The target is bacterial shikimate kinase.

Target sequence: MPQCLPARISLIGFMGSGKSTVGRLLAERIGYRFLDLDEIIESEAGKPVREIFATYGEEDFRRQETKELYSLTGRDKLVVATGGGAPIRMENRAFFKDESLTVYLEVSFKEFLKRTGSDEARPLLKLPPKKLKALYEKRLSVYRALGRLIMTGCKSPENITEEIISLLGAGC

Starting minibinder: MTEREKFQKALVEFLDAAEAYLGLDADGGLDIAKDDAKDLGLELKTATYEELARVYSAFKKENGIPQ

Folding the sequences together gives this model.
């Protein structure tokens, strides 16, 4: 019996790193339940995160995010995807360090820039904005400090899932 | 529309633009909005609608987004 699996596995990283797709595949492969923290918060509020920010403010969202995150500590066999800001909040970092095995799915800055929903809405940028690069690099350093790094470039979600499973096996 | 409703709609519009043009989730878009407000000497959480409109205009100019 594979008894060495951690109670909870967290997937962190930027939007477009494949957290949800990989998280669902991983959960299926190891017999865990997949949860998306932002989806839980949105379901409870009845509106998307951007509207929660606009209607109730960031502090209200962050308090709910922290509450929902720590509500998971009594639950086992979870794969949890979180929003990009969840690991950044200081109150949440102990969860990622102590309450889950945390995996960081890294996308390169170049790949991150290619990840918009509509080509019509985003003409080719000649140069990335300084603030976007700074945001990326600041979050990159936090994610690398909290999670086991897996590079996602040029890999299928299935291959990334296999790397995570291999990492789980090594911890046994 | 009330001033509160105008602000809410404007912030959603900013965050949608940050996603569409920069690939940011709402979290990342909000961080950019706070940074852009700070450059104008403003604090986003206490900003008026008119102040947010200035932040959004500066954001669009900085990123080459049509006004």
């Amino acid at each position: 019996m594979p008894q060495c699996l951690p109670a909870r596995i967290s997937l962190i990283g930027f939007m477009g790193s494949g957290k949800s797709t990989v998280g669902r595949l991983l959960a299926e492969r190891i017999g865990y339940r997949f949860l998306d923290l932002d989806e839980i918060i949105e379901s409870e509020a009845g509106k998307p995160v951007r509207e929660i920010f606009a209607t109730y403010g960031e502090e209200d969202f962050r308090r709910q995010e922290t509450k929902e995150l720590y509500s998971l500590t009594g639950r086992d066999k979870l794969v949890v995807a979180t929003g990009g800001g969840a690991p950044i909040r200081m109150e949440n970092r102990a969860f990622f360090k102590d309450e889950s095995l945390t995996v960081y799915l890294e996308v390169s800055f170049k790949e991150f820039l290619k990840r918009t929903g509509s080509d019509e809405a985003r003409p080719l940028l000649k140069l990335p904005p300084k603030k976007l690069k700074a945001l990326y690099e600041k979050r990159l350093s936090v994610y690398r400090a909290l999670g086991r790094l897996i590079m996602t470039g040029c890999k299928s979600p299935e291959n990334i899932t296999e790397e995570i499973i291999s990492l789980l096996g090594a911890g046994c | 529309m009330t001033e509160r409703e105008k602000f809410q709609k404007a912030l959603v519009e900013f965050l949608d633009a940050a996603e569409a043009y920069l690939g940011l989730d709402a979290d990342g878009g909000l961080d950019i909005a706070k940074d852009d407000a700070k450059d104008l000497g403003l604090e986003l959480k206490t900003a008026t609608y008119e102040e947010l409109a200035r932040v959004y205009s500066a954001f669009k100019k900085e990123n080459g987004i049509p006004q």

All structures here were predicted, and every verdict on binding was computed from them rather than measured.

The first candidate, p.Asp27Met + p.Lys34Arg, was strongly disfavored by the calculation. In the binder's second helix, Asp27 had formed a salt bridge with target Arg62 and a hydrogen bond to the backbone of target Gly85, while Lys34 had paired with target Glu58. The candidate had no reliable pose. Methionine may have been too long and nonpolar for this site, but the two mutations could not be judged separately.

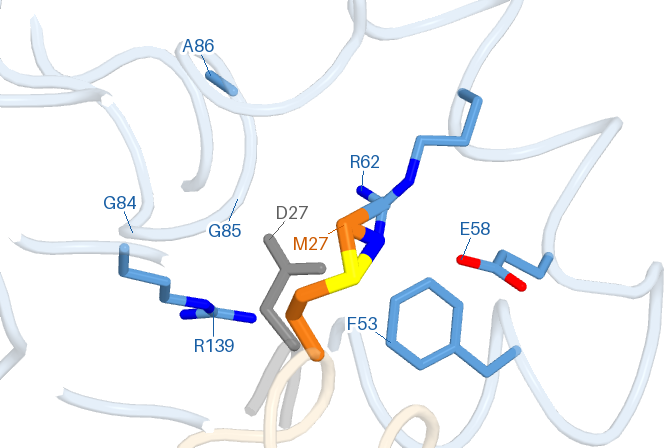
The p.Asp27Met site near target Arg62, Gly85 and Arg139, with the old side chain in gray, the new one in orange and target residues in blue. Throughout, dashed lines are the polar contacts of just the one model drawn; the text follows the consensus of the predictions, so the two can differ.

The calculation also heavily disfavored p.Asp25Ile + p.Asp35Leu. Binder Asp25, in the loop between the first two helices, had rested against target Met15, and binder Asp35 against target Lys131. Both became hydrophobic, and the binder could no longer be placed with confidence. Removing acids from a surface rich in arginine and lysine was a plausible cause.

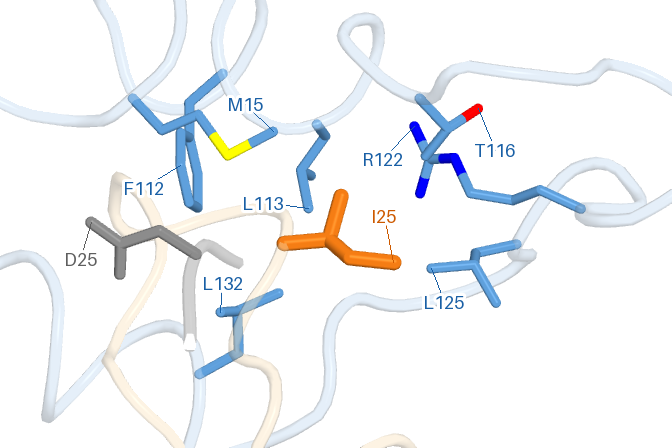
The p.Asp25Ile variant overlaid on the earlier pose, near target Met15, Phe112 and Arg122.

Next came p.Asp27Tyr + p.Lys34Leu, disfavored by a wide margin. It removed the charges that had paired with target Arg62 and Glu58, and no dependable pose emerged. Bulk at binder position 27 was again a suspect, though the change at position 34 could have been responsible.

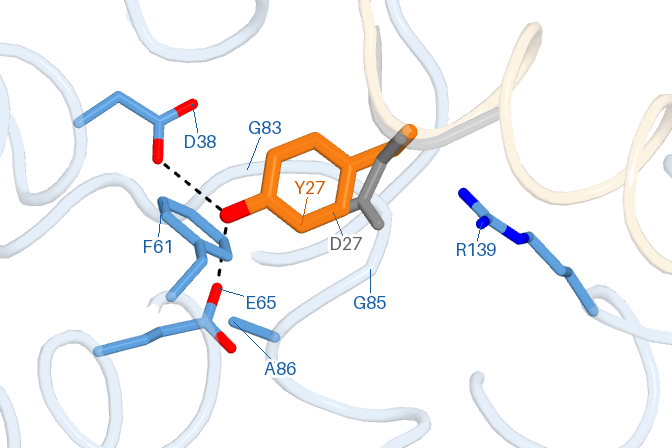
The p.Asp27Tyr site among target Phe61, Glu65, Gly85 and Arg139.

On its own, p.Asp25Glu was sharply disfavored. Glutamate kept the charge beside target Met15 and added just one methylene group, yet the pose became uncertain. This suggested that side-chain length mattered in the binder's loop.

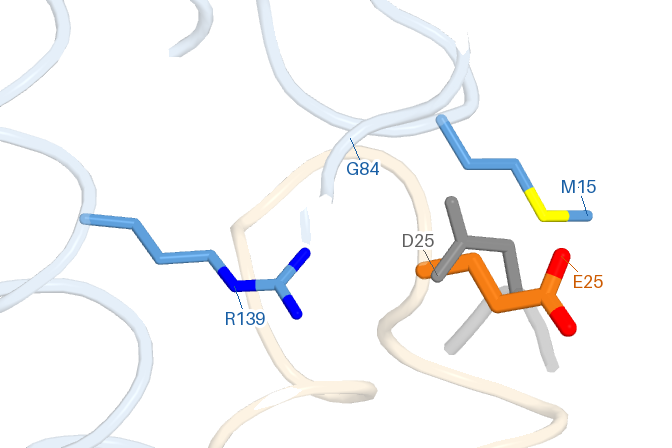
The p.Asp25Glu variant laid onto the earlier pose, beside target Met15, Gly84 and Arg139.

With p.Gly23Val, the calculation again came out strongly against the candidate. Gly23, in the same binder loop, had only grazed target Met15, Phe112 and Thr116, and valine left no credible pose. Glycine fits tight spaces and allows backbone angles that other residues resist, and the loop may have needed either property.

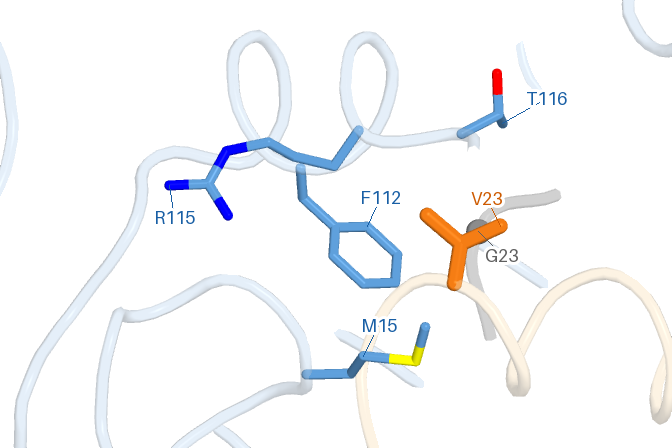
The p.Gly23Val variant superimposed on the earlier pose, near target Met15, Phe112 and Thr116.

The pair p.Tyr21Glu + p.Ile32Met was greatly disfavored. Tyr21, in the binder's first helix, had lain against target Ala121 and made a backbone hydrogen bond to target Arg122. Ile32, in the second, had packed against target Lys131 and Leu135. Trading a ring for an acid and a branched side chain for a flexible one may have loosened either patch, but no trustworthy pose was available to show which.

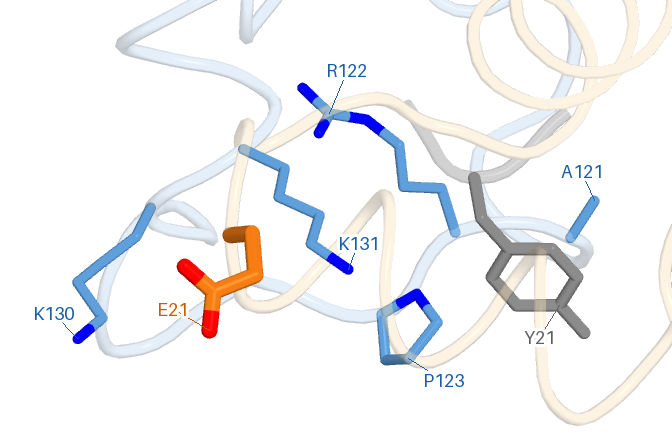
The p.Tyr21Glu variant overlaid on the earlier pose, near target Ala121 and Arg122.

The calculation favored p.Ala10Leu + p.Asp27Ser, which became the current lead. Binder position 10 made no lasting target contact as either residue. Asp27 had paired with target Arg62 but also sat close to the like charge of target Glu65. Ser27 instead hydrogen-bonded to target Arg62 and Arg139, and elsewhere binder Glu62 gained a salt bridge with target Lys131. A small, neutral side chain plausibly relieved repulsion while keeping polar contacts. Leucine might also have steadied the first helix, so neither mutation could take sole credit.

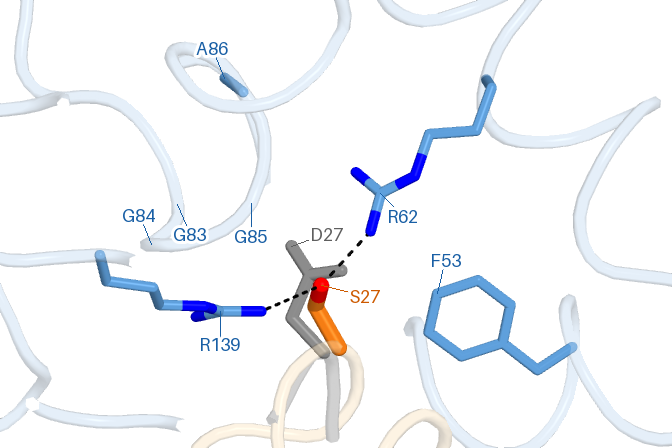
The p.Asp27Ser site with target Arg62, Gly85 and Arg139.

Tried again on this new background, p.Asp25Glu was still strongly disfavored. In the current lead, binder Asp25 touched target Met15, hydrogen-bonded to the backbone of target Gly84 and paired with target Arg139. Glutamate kept all of these and also reached target Gly83 and Lys19, forming a salt bridge with the latter. The contacts did not explain the result, although the longer side chain may have strained the loop.

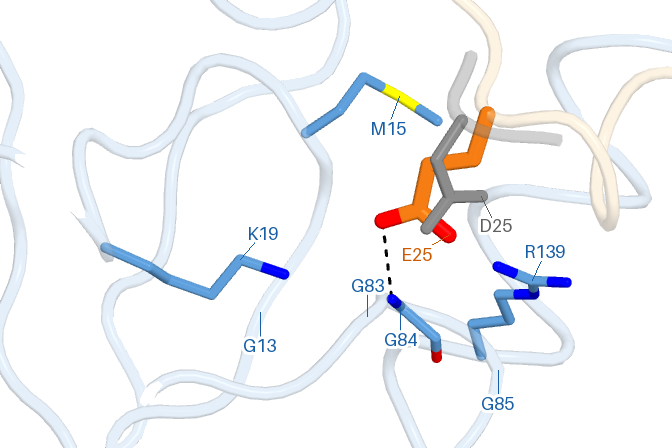
The p.Asp25Glu site among target Met15, Lys19, Gly83, Gly84 and Arg139.

The calculation disfavored p.Asp31Phe. In the binder's second helix, Asp31 had touched target Leu135 and formed a salt bridge with target Arg139, despite lying near target Glu58. Phenylalanine kept only the Leu135 contact. Binder Tyr21, Asp35 and Asp36 gained contacts, but these and the relief of repulsion apparently did not repay the lost salt bridge.

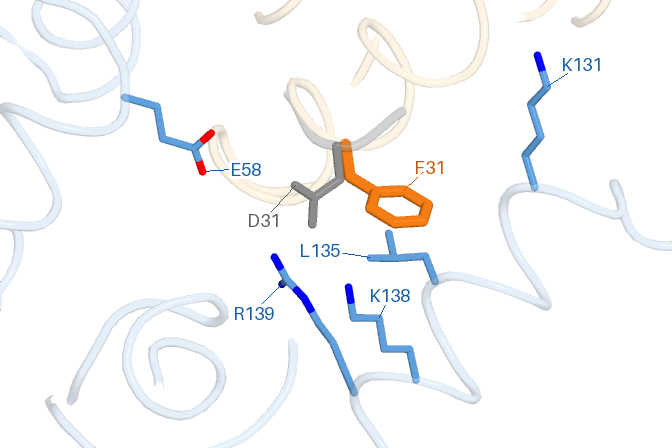
The p.Asp31Phe site near target Glu58, Leu135 and Arg139.

For p.Asn63Val the calculation was essentially indifferent, and the current lead stayed. Asn63, in the binder's third helix, had just brushed target Pro129, and valine just brushed target Leu125. Such a marginal position seemed to offer little to gain or lose.

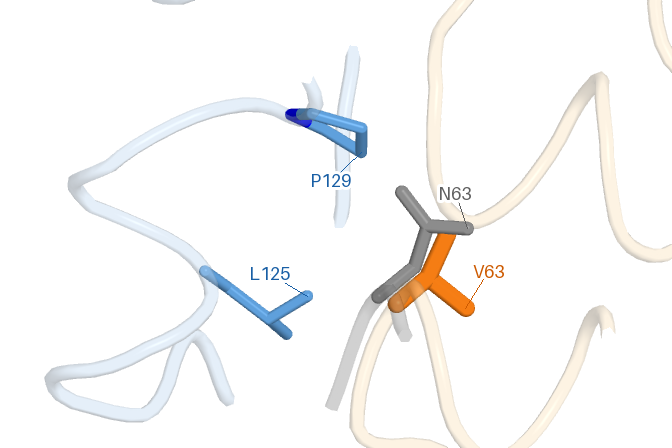
The p.Asn63Val site beside target Leu125 and Pro129.

The combination p.Leu22Lys + p.Asp39Glu was heavily disfavored. Binder Leu22 had packed against target Leu132, and binder Asp39 had formed a salt bridge with target Lys131. No convincing pose remained. Placing a charge on a hydrophobic patch looked the harsher change, though lengthening the acid could have contributed.

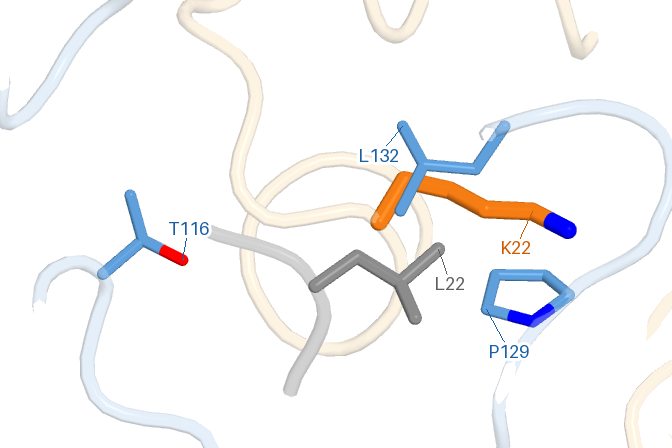
The p.Leu22Lys site near target Thr116, Pro129 and Leu132.

The mutation p.Ala58Gln was favored by the calculation and joined the current lead. Neither residue at this position in the binder's third helix made steady contact with the target, so the contacts offered no explanation. Any benefit was presumably indirect, perhaps through the binder's own fold.

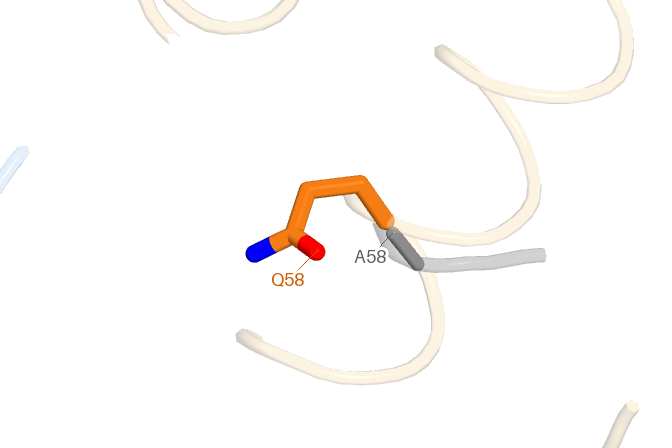
The p.Ala58Gln site, with no target residue near enough to be drawn.

Introducing p.Gly28Tyr gave a strongly disfavored candidate. Gly28, in the binder's second helix, had lightly touched target Leu135 and Arg139. Tyrosine packed against both and against target Phe14, Met15 and Phe112. However, binder Glu19, Tyr21 and Leu22 lost their contacts with target Met15, Ala121 and Leu132, respectively. The ring seemed to act as a wedge, making local contacts while displacing the first helix.

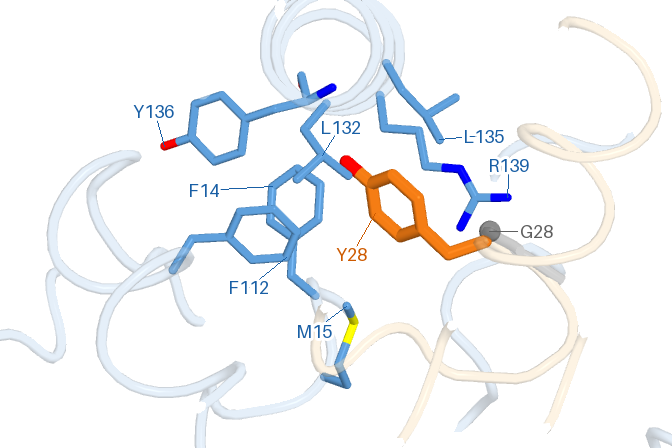
The p.Gly28Tyr site among target Phe14, Met15, Phe112, Leu135 and Arg139.

The calculation disfavored p.Gly23Ala by a large margin. Adding only a methyl group where binder Gly23 had skimmed target Met15, Phe112 and Thr116 left the binder without a reliable placement. Together with the valine result, this suggested that the loop required glycine itself.

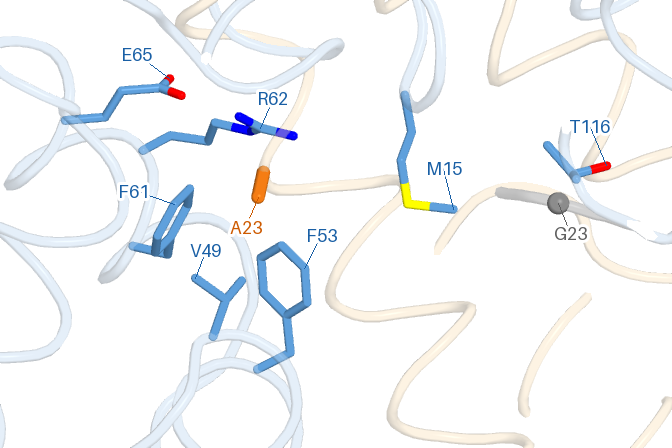
The p.Gly23Ala variant laid onto the earlier pose, with target residues including Met15 and Thr116.

The candidate carrying p.Leu22Trp was steeply disfavored. At the end of the binder's first helix, tryptophan kept leucine's contact with target Leu132 and added target Arg122 and Pro129, but binder Glu62 lost its salt bridge with target Lys131. The larger ring may have disturbed the surrounding fit. With the earlier lysine candidate, this pointed to a preference for a medium-sized hydrophobic residue.

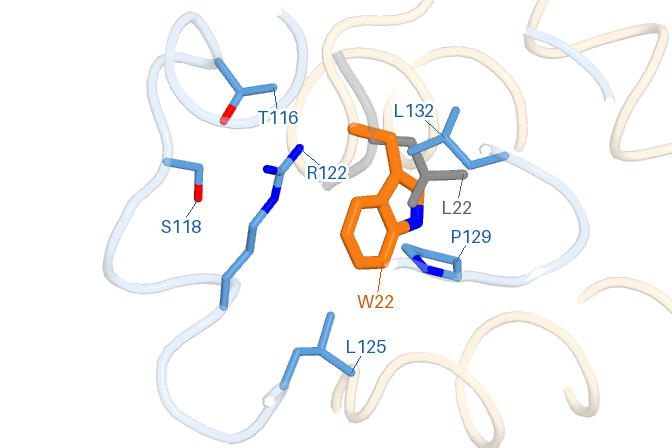
The p.Leu22Trp site near target Arg122, Pro129 and Leu132.

The calculation favored p.Asp36Tyr, and it was carried into the current lead. In the binder's second helix, Asp36 had formed a salt bridge with target Lys131. Tyrosine packed against that lysine instead, while binder Asp35 took up a salt bridge with it. Binder Glu62 lost its own bridge to the lysine, and binder Asp31 lost contact with target Leu135. With other acids nearby to meet the charge, a ring against the lysine's long hydrocarbon chain may have been more useful than another carboxylate.

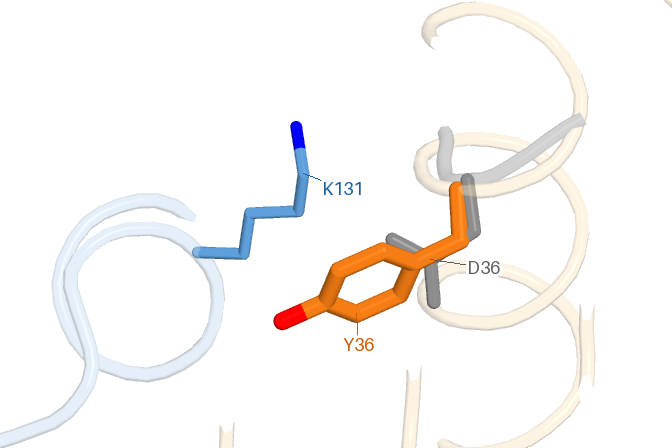
The p.Asp36Tyr site beside target Lys131.

The mutation p.Gln8His was disfavored by the calculation. In the binder's first helix, both residues lay against target Ala54 and Thr55, and binder Asp31 regained contact with target Leu135. These contacts did not account for the decline, though the rigid ring may have fitted less well than flexible glutamine.

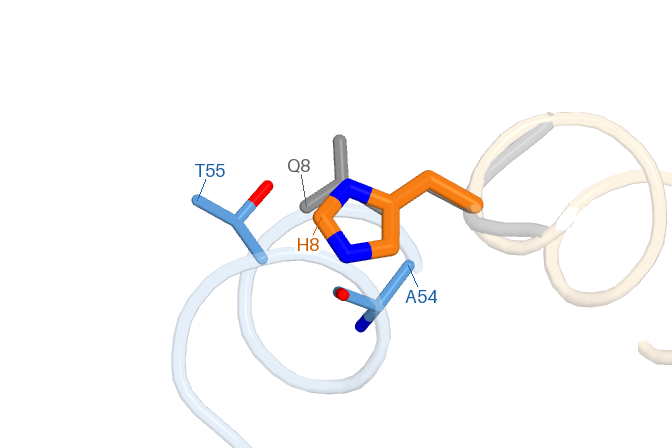
The p.Gln8His site against target Ala54 and Thr55.

The calculation strongly disfavored p.Leu24Asn. From the binder's loop, Leu24 had nestled against target Phe112, Leu132 and Leu135, and with asparagine no dependable pose was found. A polar amide of similar size probably could not replace leucine in this hydrophobic pocket.

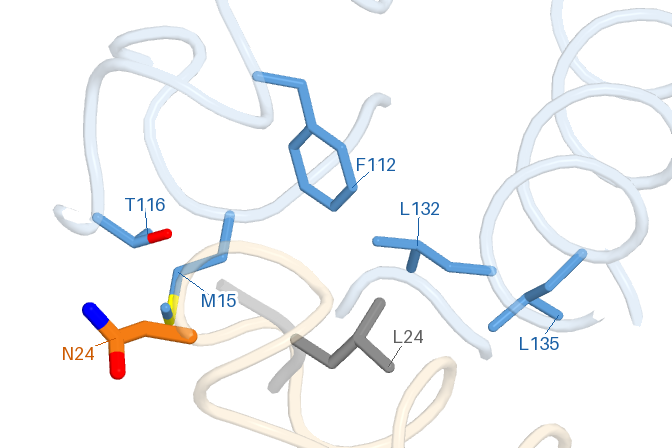
The p.Leu24Asn variant overlaid on the earlier pose, near target Phe112, Leu132 and Leu135.

The best design overall carried p.Ala10Leu + p.Asp27Ser + p.Asp36Tyr + p.Ala58Gln. The calculation strongly favored it over the starting minibinder, and its interface was predicted with confidence.

Final minibinder: MTEREKFQKLLVEFLDAAEAYLGLDASGGLDIAKDYAKDLGLELKTATYEELARVYSQFKKENGIPQ

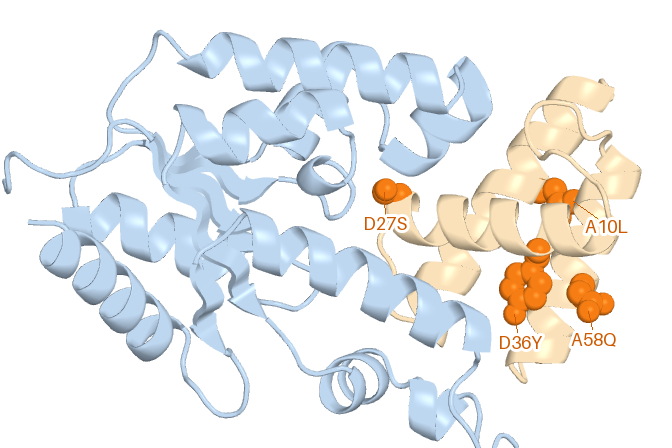
The whole final complex, with the target in pale blue, the binder in pale orange and side chains that differ from the start as orange spheres.

Against this target, the predictions favored a closely fitted binder loop: glycine at 23, leucine at 24 in the pocket of target Phe112, Leu132 and Leu135, and a short aspartate at 25 beside target Met15 and Gly84. On either side, they favored leucine at 22 and glycine over a bulky ring at 28. In the binder's second helix, the preferred set was a small polar residue at 27 facing target Arg62 and Arg139, an acid at 31 for Arg139, and an aromatic ring at 36 against target Lys131, with Asp35 and Asp39 meeting that lysine's charge.

Another part of the modelled interface lay along target Arg50 to Glu58. There, binder Gln8 was preferred to histidine, while binder Leu11, Val12, Leu15, Ala26 and Leu30 supplied hydrophobic packing, and binder Asp16 and Lys34 supplied salt bridges, none of them tested alone. The predictions argued against added bulk in or beside the loop, polar residues on the hydrophobic patch, and the assumption that more contacts make a better design.